Side-chain substitutions in a nanobody against Rv0095c

A binder to this largely helical site on Rv0095c, a putative uncharacterized protein of Mycobacterium tuberculosis, has to cover hydrophobic side chains while accommodating the acidic and basic groups around them. Burying nonpolar surface is generally favorable, but removing water from a charge is costly unless a partner replaces it. All structures here are predictions, and every effect on binding is estimated from those models rather than measured.

Target sequence: MLANSREELVEVFDALDADLDRLDEVSFEVLSTPERLRSLERLECLARRLPAAQHTLINQLDTQASEEELGGTLCCALANRLRITKPEAGRRSAEAKP

Starting nanobody: QVQLQESGGGLVQPGGSLRLSCAASGFKIRHSIMSWVRQAPGEGREWVSYIDLENGDIYYADSVKGRFTIARDNVKNTLYLLMDSLKSDDTAVYYCARPKRSIFTDDPRKARAVWGQGTQVTVSS

Predicted complex (target, then binder):
Amino acid sequence: MLANSREELVEVFDALDADLDRLDEVSFEVLSTPERLRSLERLECLARRLPAAQHTLINQLDTQASEEELGGTLCCALANRLRITKPEAGRRSAEAKP
Amino acid sequence: QVQLQESGGGLVQPGGSLRLSCAASGFKIRHSIMSWVRQAPGEGREWVSYIDLENGDIYYADSVKGRFTIARDNVKNTLYLLMDSLKSDDTAVYYCARPKRSIFTDDPRKARAVWGQGTQVTVSS
């Protein structure tokens, strides 16, 4: 049974931050060319997994948040909070829909 | 292991200048919020300045605005605090800190942080 607590959410983000800190510090000099290529492929796969969590959050904001809570429309709120353009916020909102 | 090491403190006359350095290891500062916090003897901690190095947002406490400048060198992975027009009230131990980004607050001062060991700044005539 998974714990569904605020503490568990903190632990998840803390673990991701810690691993990214370590990734920033590693050297790939010991790897061969094929191993570097496989490393790039793995990083690409990991990067593709982040949008799924973003889509979940965007959908929850779209269905559950009022404009008062957001300080505007969803698109404007995403653009402001994420520091992206409004067209990019629109794209991410569209991609988040089922 | 994430570590922060401050340096550059010392004794200085009122009106003088000082540059504090904070060497970071175990992470890259370029993706972090980084901050300077000071504590005078017998007093609580005061957040002097912070910078979100991902987006460039900067905060200064009112007590230091116009006199202190937070800066960084991403190549050396080092945070700086440039202090001008120093006053006796600026006497304190200065800490470098890396607050964690939190889903519960936008305020880095309320988030947990990794702290350095501190460097003493003394401003006396």

Residues are numbered sequentially along each chain, not by an antibody convention. All substitutions are in the nanobody, and each round builds on the running best, initially the starting design.

Round 1 makes I103L in CDR3, and computed binding stays about level. Isoleucine lies against target L9 and F13, and leucine reaches V10 as well. Elsewhere the binder gains hydrogen bonds to target D24 and R83 but loses the salt bridge from its K100 to target D14. These changes may offset one another, and the substitution is not kept.

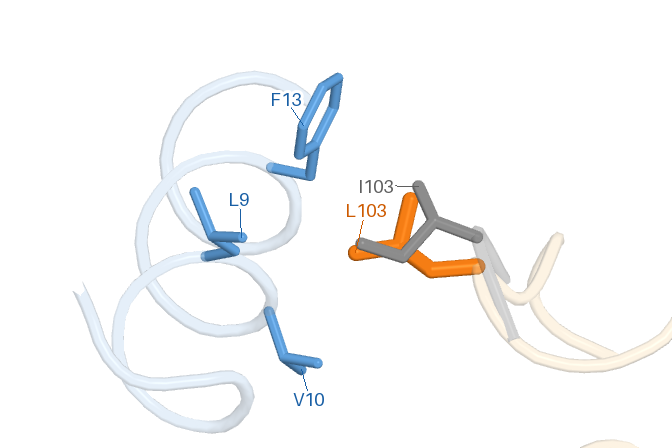
I103L beside target L9, V10 and F13, with the old side chain gray, the new one orange and target residues blue. Each close-up shows one of several predicted models, with close polar atoms joined by dashes; the text counts only contacts that most of the models share.

Round 2 introduces F27T in CDR1, and the design ranks about the same. Threonine replaces the ring's packing against target D21 with a hydrogen bond. Binder K28 trades its salt bridge with target E25 for packing there and a hydrogen bond to the D24 backbone. Either arrangement seems acceptable, and F27 stays.

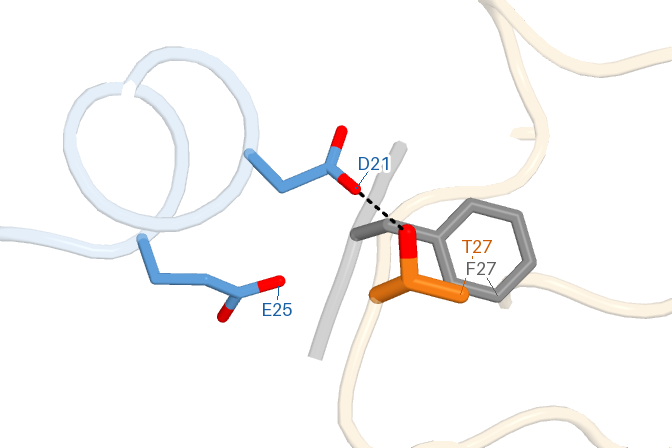
F27T with target D21 and E25.

Round 3 combines K100Y and R101P in CDR3, and computed binding goes down. In the running best, K100 pairs with target D14, while R101 has no stable partner. The variant cannot be placed reliably on the target, so its contacts are unknown. Losing positive charge or constraining the loop with proline could each contribute.

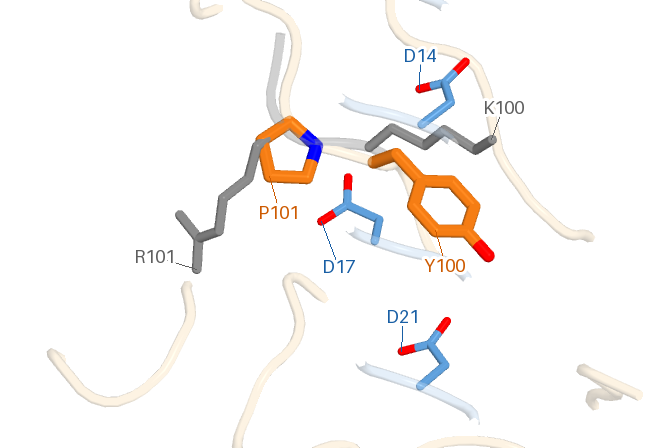
K100Y and R101P with target D14, D17 and D21.

In round 4, K100Y comes with A111G, also in CDR3, and the design ranks lower. A111 has no consistent target contact to lose, and the variant's position is again uncertain. The shared removal of the lysine that pairs with target D14 is a plausible cause, although glycine could also loosen the loop.

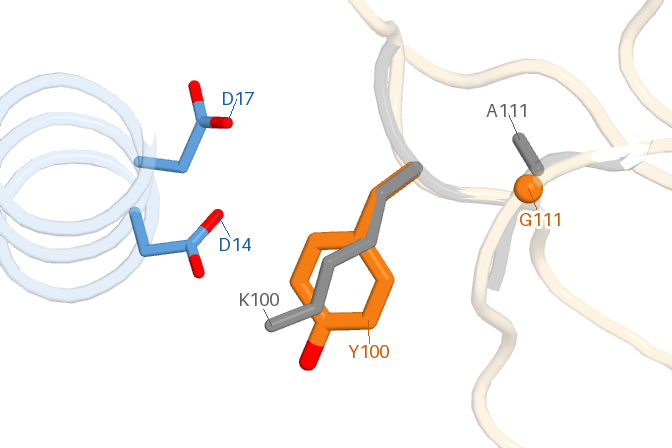
K100Y and A111G with target D14 and D17.

Round 5 makes R30Y and H31R in CDR1, leaving computed binding essentially unchanged. Y30 gives up the salt bridge to target D24, and R31 takes it over from a position where histidine only grazed that residue. This suggests that D24 can be served from either position. The salt bridges from binder D57 to target R83 and from binder K100 to target D14 disappear, among other shifts, and the starting design is retained.

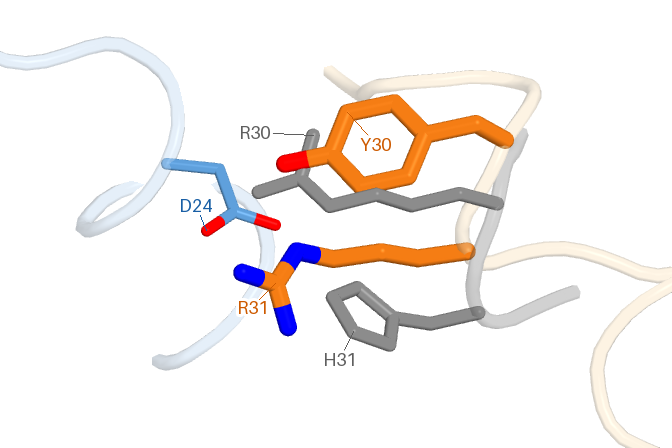
R30Y and H31R with target D24.

Round 6 pairs K100G with I103L, and the modelled interface deteriorates sharply. The original residues engage target D14, L9 and F13, but no dependable binding geometry emerges for the variant. Since I103L alone is neutral, suspicion falls on glycine, which removes the charged side chain and may make CDR3 too flexible.

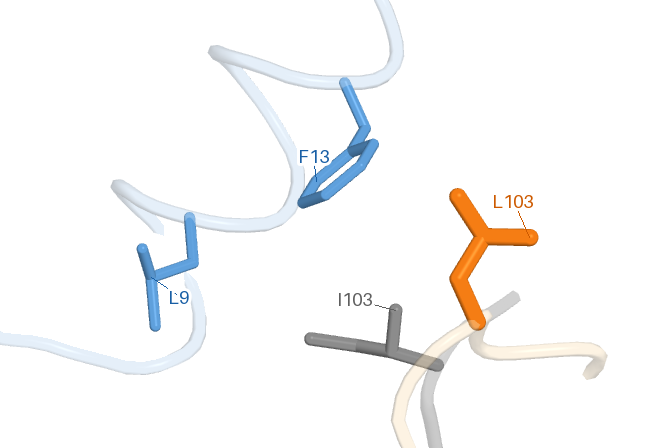
I103L, one of this round's two substitutions, with target L9 and F13.

With N55D in CDR2, round 7 ranks lower. Asparagine rests against target R83, and aspartate might be expected to form a salt bridge there, but the predicted complex is too uncertain to show one. One possibility is that a second carboxylate near binder D57, already paired with R83, costs more in repulsion and desolvation than it returns.

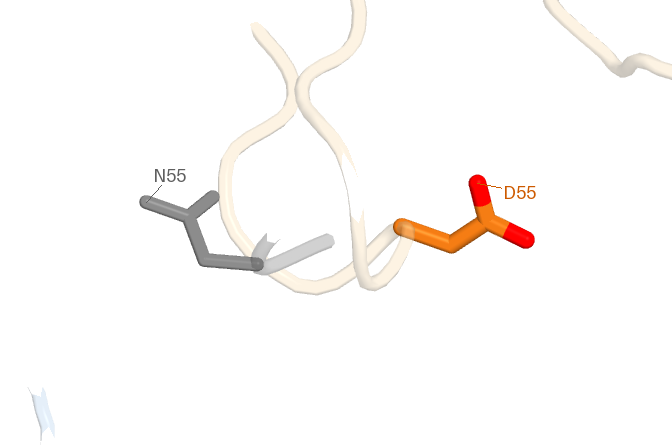
N55D, with the old binder laid onto the new pose and no target residue near enough to draw.

Round 8 joins S32A in CDR1 to I103L, and computed binding goes up. Leucine again adds target V10 to the contacts with L9 and F13, this time with the K100 salt bridge intact. Neither serine nor alanine at position 32 holds a target contact. Comparison with round 1 points to S32A, alone or together with leucine, perhaps through loop conformation, though the contacts do not show how. Both substitutions enter the running best.

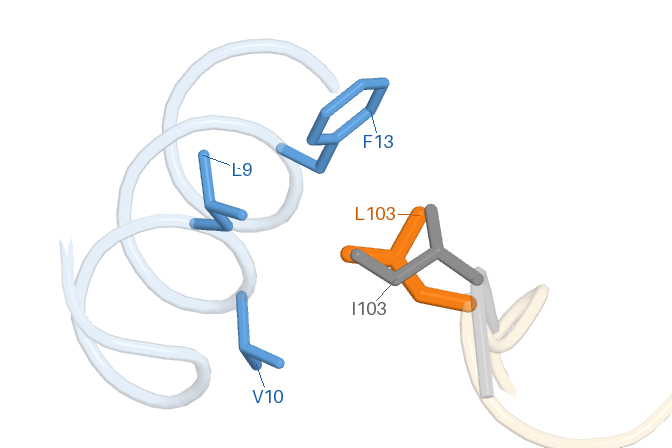
I103L, made here alongside S32A, with target L9, V10 and F13.

Round 9 tests F27Y with L103V, and the modelled interface deteriorates. The shorter valine keeps only target F13, letting go of L9 and V10. Y27 still lies against target D21 and adds a backbone hydrogen bond with E25, while binder K28 loses its packing on target D24 and its salt bridge to E25. Reduced hydrophobic coverage is a likely cause, but the CDR1 rearrangement may share responsibility.

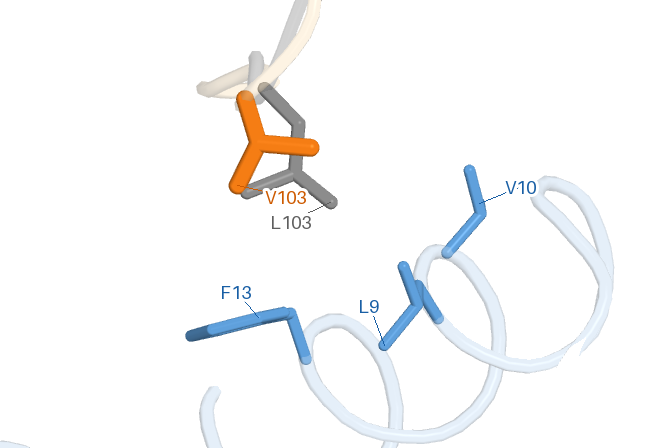
L103V with target L9, V10 and F13.

Round 10 brings G26Y and K28R into CDR1, and the design ranks higher. Arginine preserves the lysine's contact with target D24 and salt bridge to E25, and adds packing against E25, plausibly through its broader guanidinium group. Position 26 stays peripheral, with glycine skimming target D21 and E25 and tyrosine only D21. The contacts suggest K28R matters more, but neither substitution is tested alone. Both are carried forward.

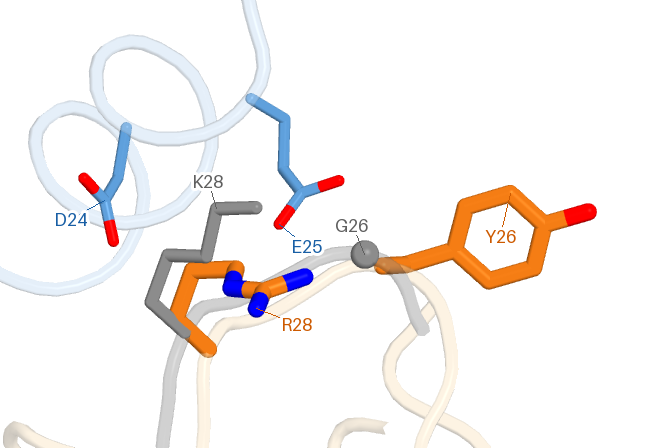
G26Y and K28R with target D24 and E25.

In round 11, K100Y and T105S in CDR3 send computed binding slightly down. Tyrosine forfeits the salt bridge with target D14 and only brushes D17 and D21, while position 105 has no lasting contact before or after. Binder R112 picks up a salt bridge to D14, which may soften the loss.

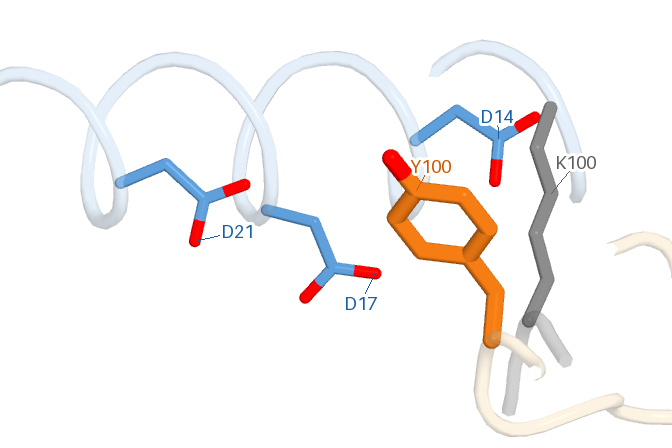
K100Y with target D14, D17 and D21.

Round 12 makes Y26R, and the ranking hardly moves. Tyrosine has marginal contact with target D21, and arginine is similarly marginal with D21 and E25, forming no salt bridge. Binder R28 also stops packing against E25. Extra positive charge at this edge appears to offer little, so Y26 remains.

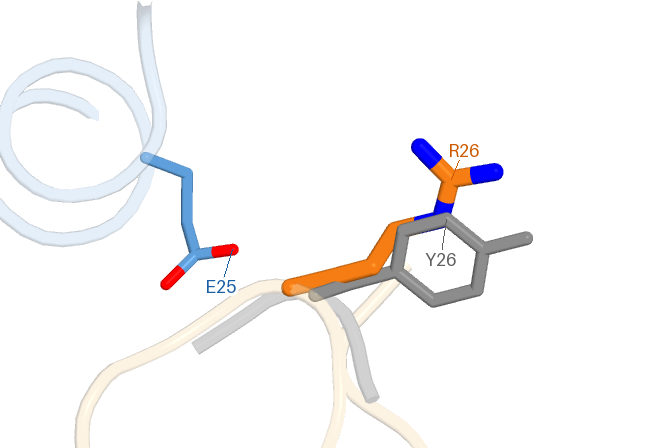
Y26R with target E25.

Round 13 couples L53V in CDR2 with K100Y, and the design ranks lower. Position 53 makes no regular target contact with either side chain. Y100 lies against target D17 instead of pairing with D14, and binder R28 loses its packing on target E25. Binder R112 again bridges to D14, and binder V2 meets target D21, apparently without making up the difference. Every replacement of K100 accompanies a decline, which implicates the lysine, although each comes with a second substitution.

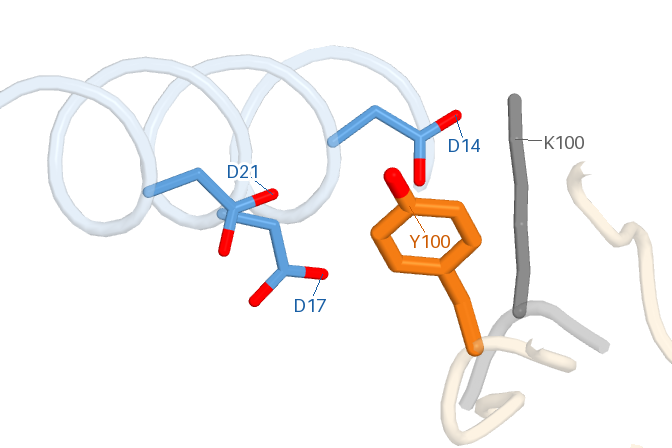
K100Y, made here alongside L53V, with target D14, D17 and D21.

Round 14 places N55W in CDR2, and the modelled interface improves. Where asparagine contacts only target R83, tryptophan covers both L82 and R83. Its broad indole ring can lie against leucine and along an arginine side chain, so this result and that of N55D suggest that the position benefits from added packing more than from negative charge. The substitution is kept.

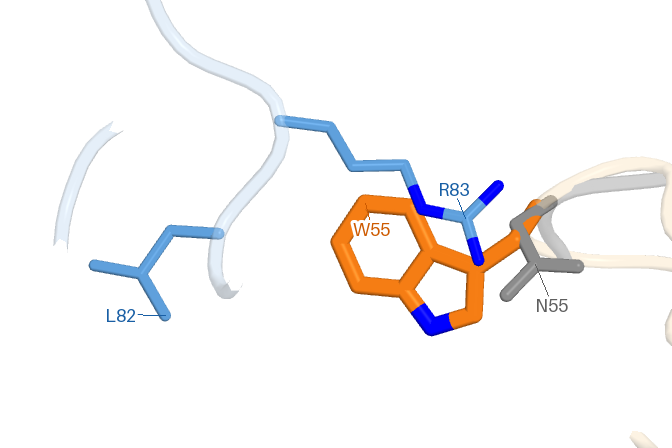
N55W with target L82 and R83.

The best design overall carries G26Y, K28R, S32A, N55W and I103L. It ranks far above the starting nanobody, and its interface is predicted with moderate confidence.

Final nanobody: QVQLQESGGGLVQPGGSLRLSCAASYFRIRHAIMSWVRQAPGEGREWVSYIDLEWGDIYYADSVKGRFTIARDNVKNTLYLLMDSLKSDDTAVYYCARPKRSLFTDDPRKARAVWGQGTQVTVSS

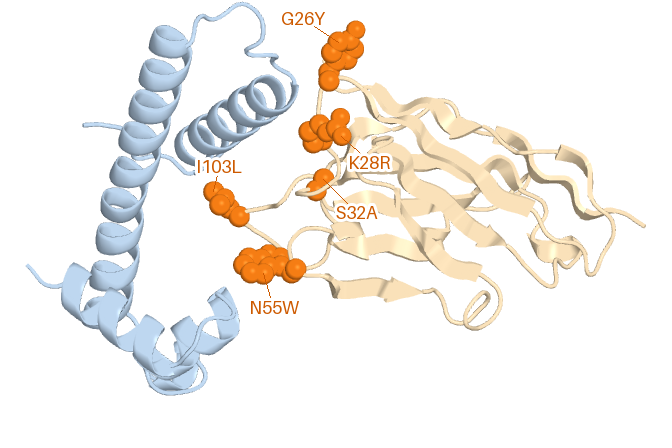
The whole final complex, with the target pale blue, the binder pale orange and side chains that differ from the start as orange spheres.

For this target, the predictions favor a binder that combines two regions of nonpolar packing with matched charges. In CDR3, L103 and F104 together cover target R6, L9, V10 and F13, with leucine's advantage appearing in the company of A32. In CDR2, a large aromatic residue at position 55 covers target L82 and R83. The acidic stretch calls for basic partners, with binder K100 at target D14, R98 at D21, R30 at D24 and R28 at E25. In the other direction, binder D106 and D57 meet target R81 and R83. The roles of D57, R98, F104 and D106 rest on modelled contacts alone, since none is substituted.

The models tolerate some variation at binder positions 26 and 27, and a move of the arginine from 30 to 31. They disfavor aspartate at 55 and, on the evidence of paired substitutions, tyrosine or glycine at 100 and the shorter valine at 103.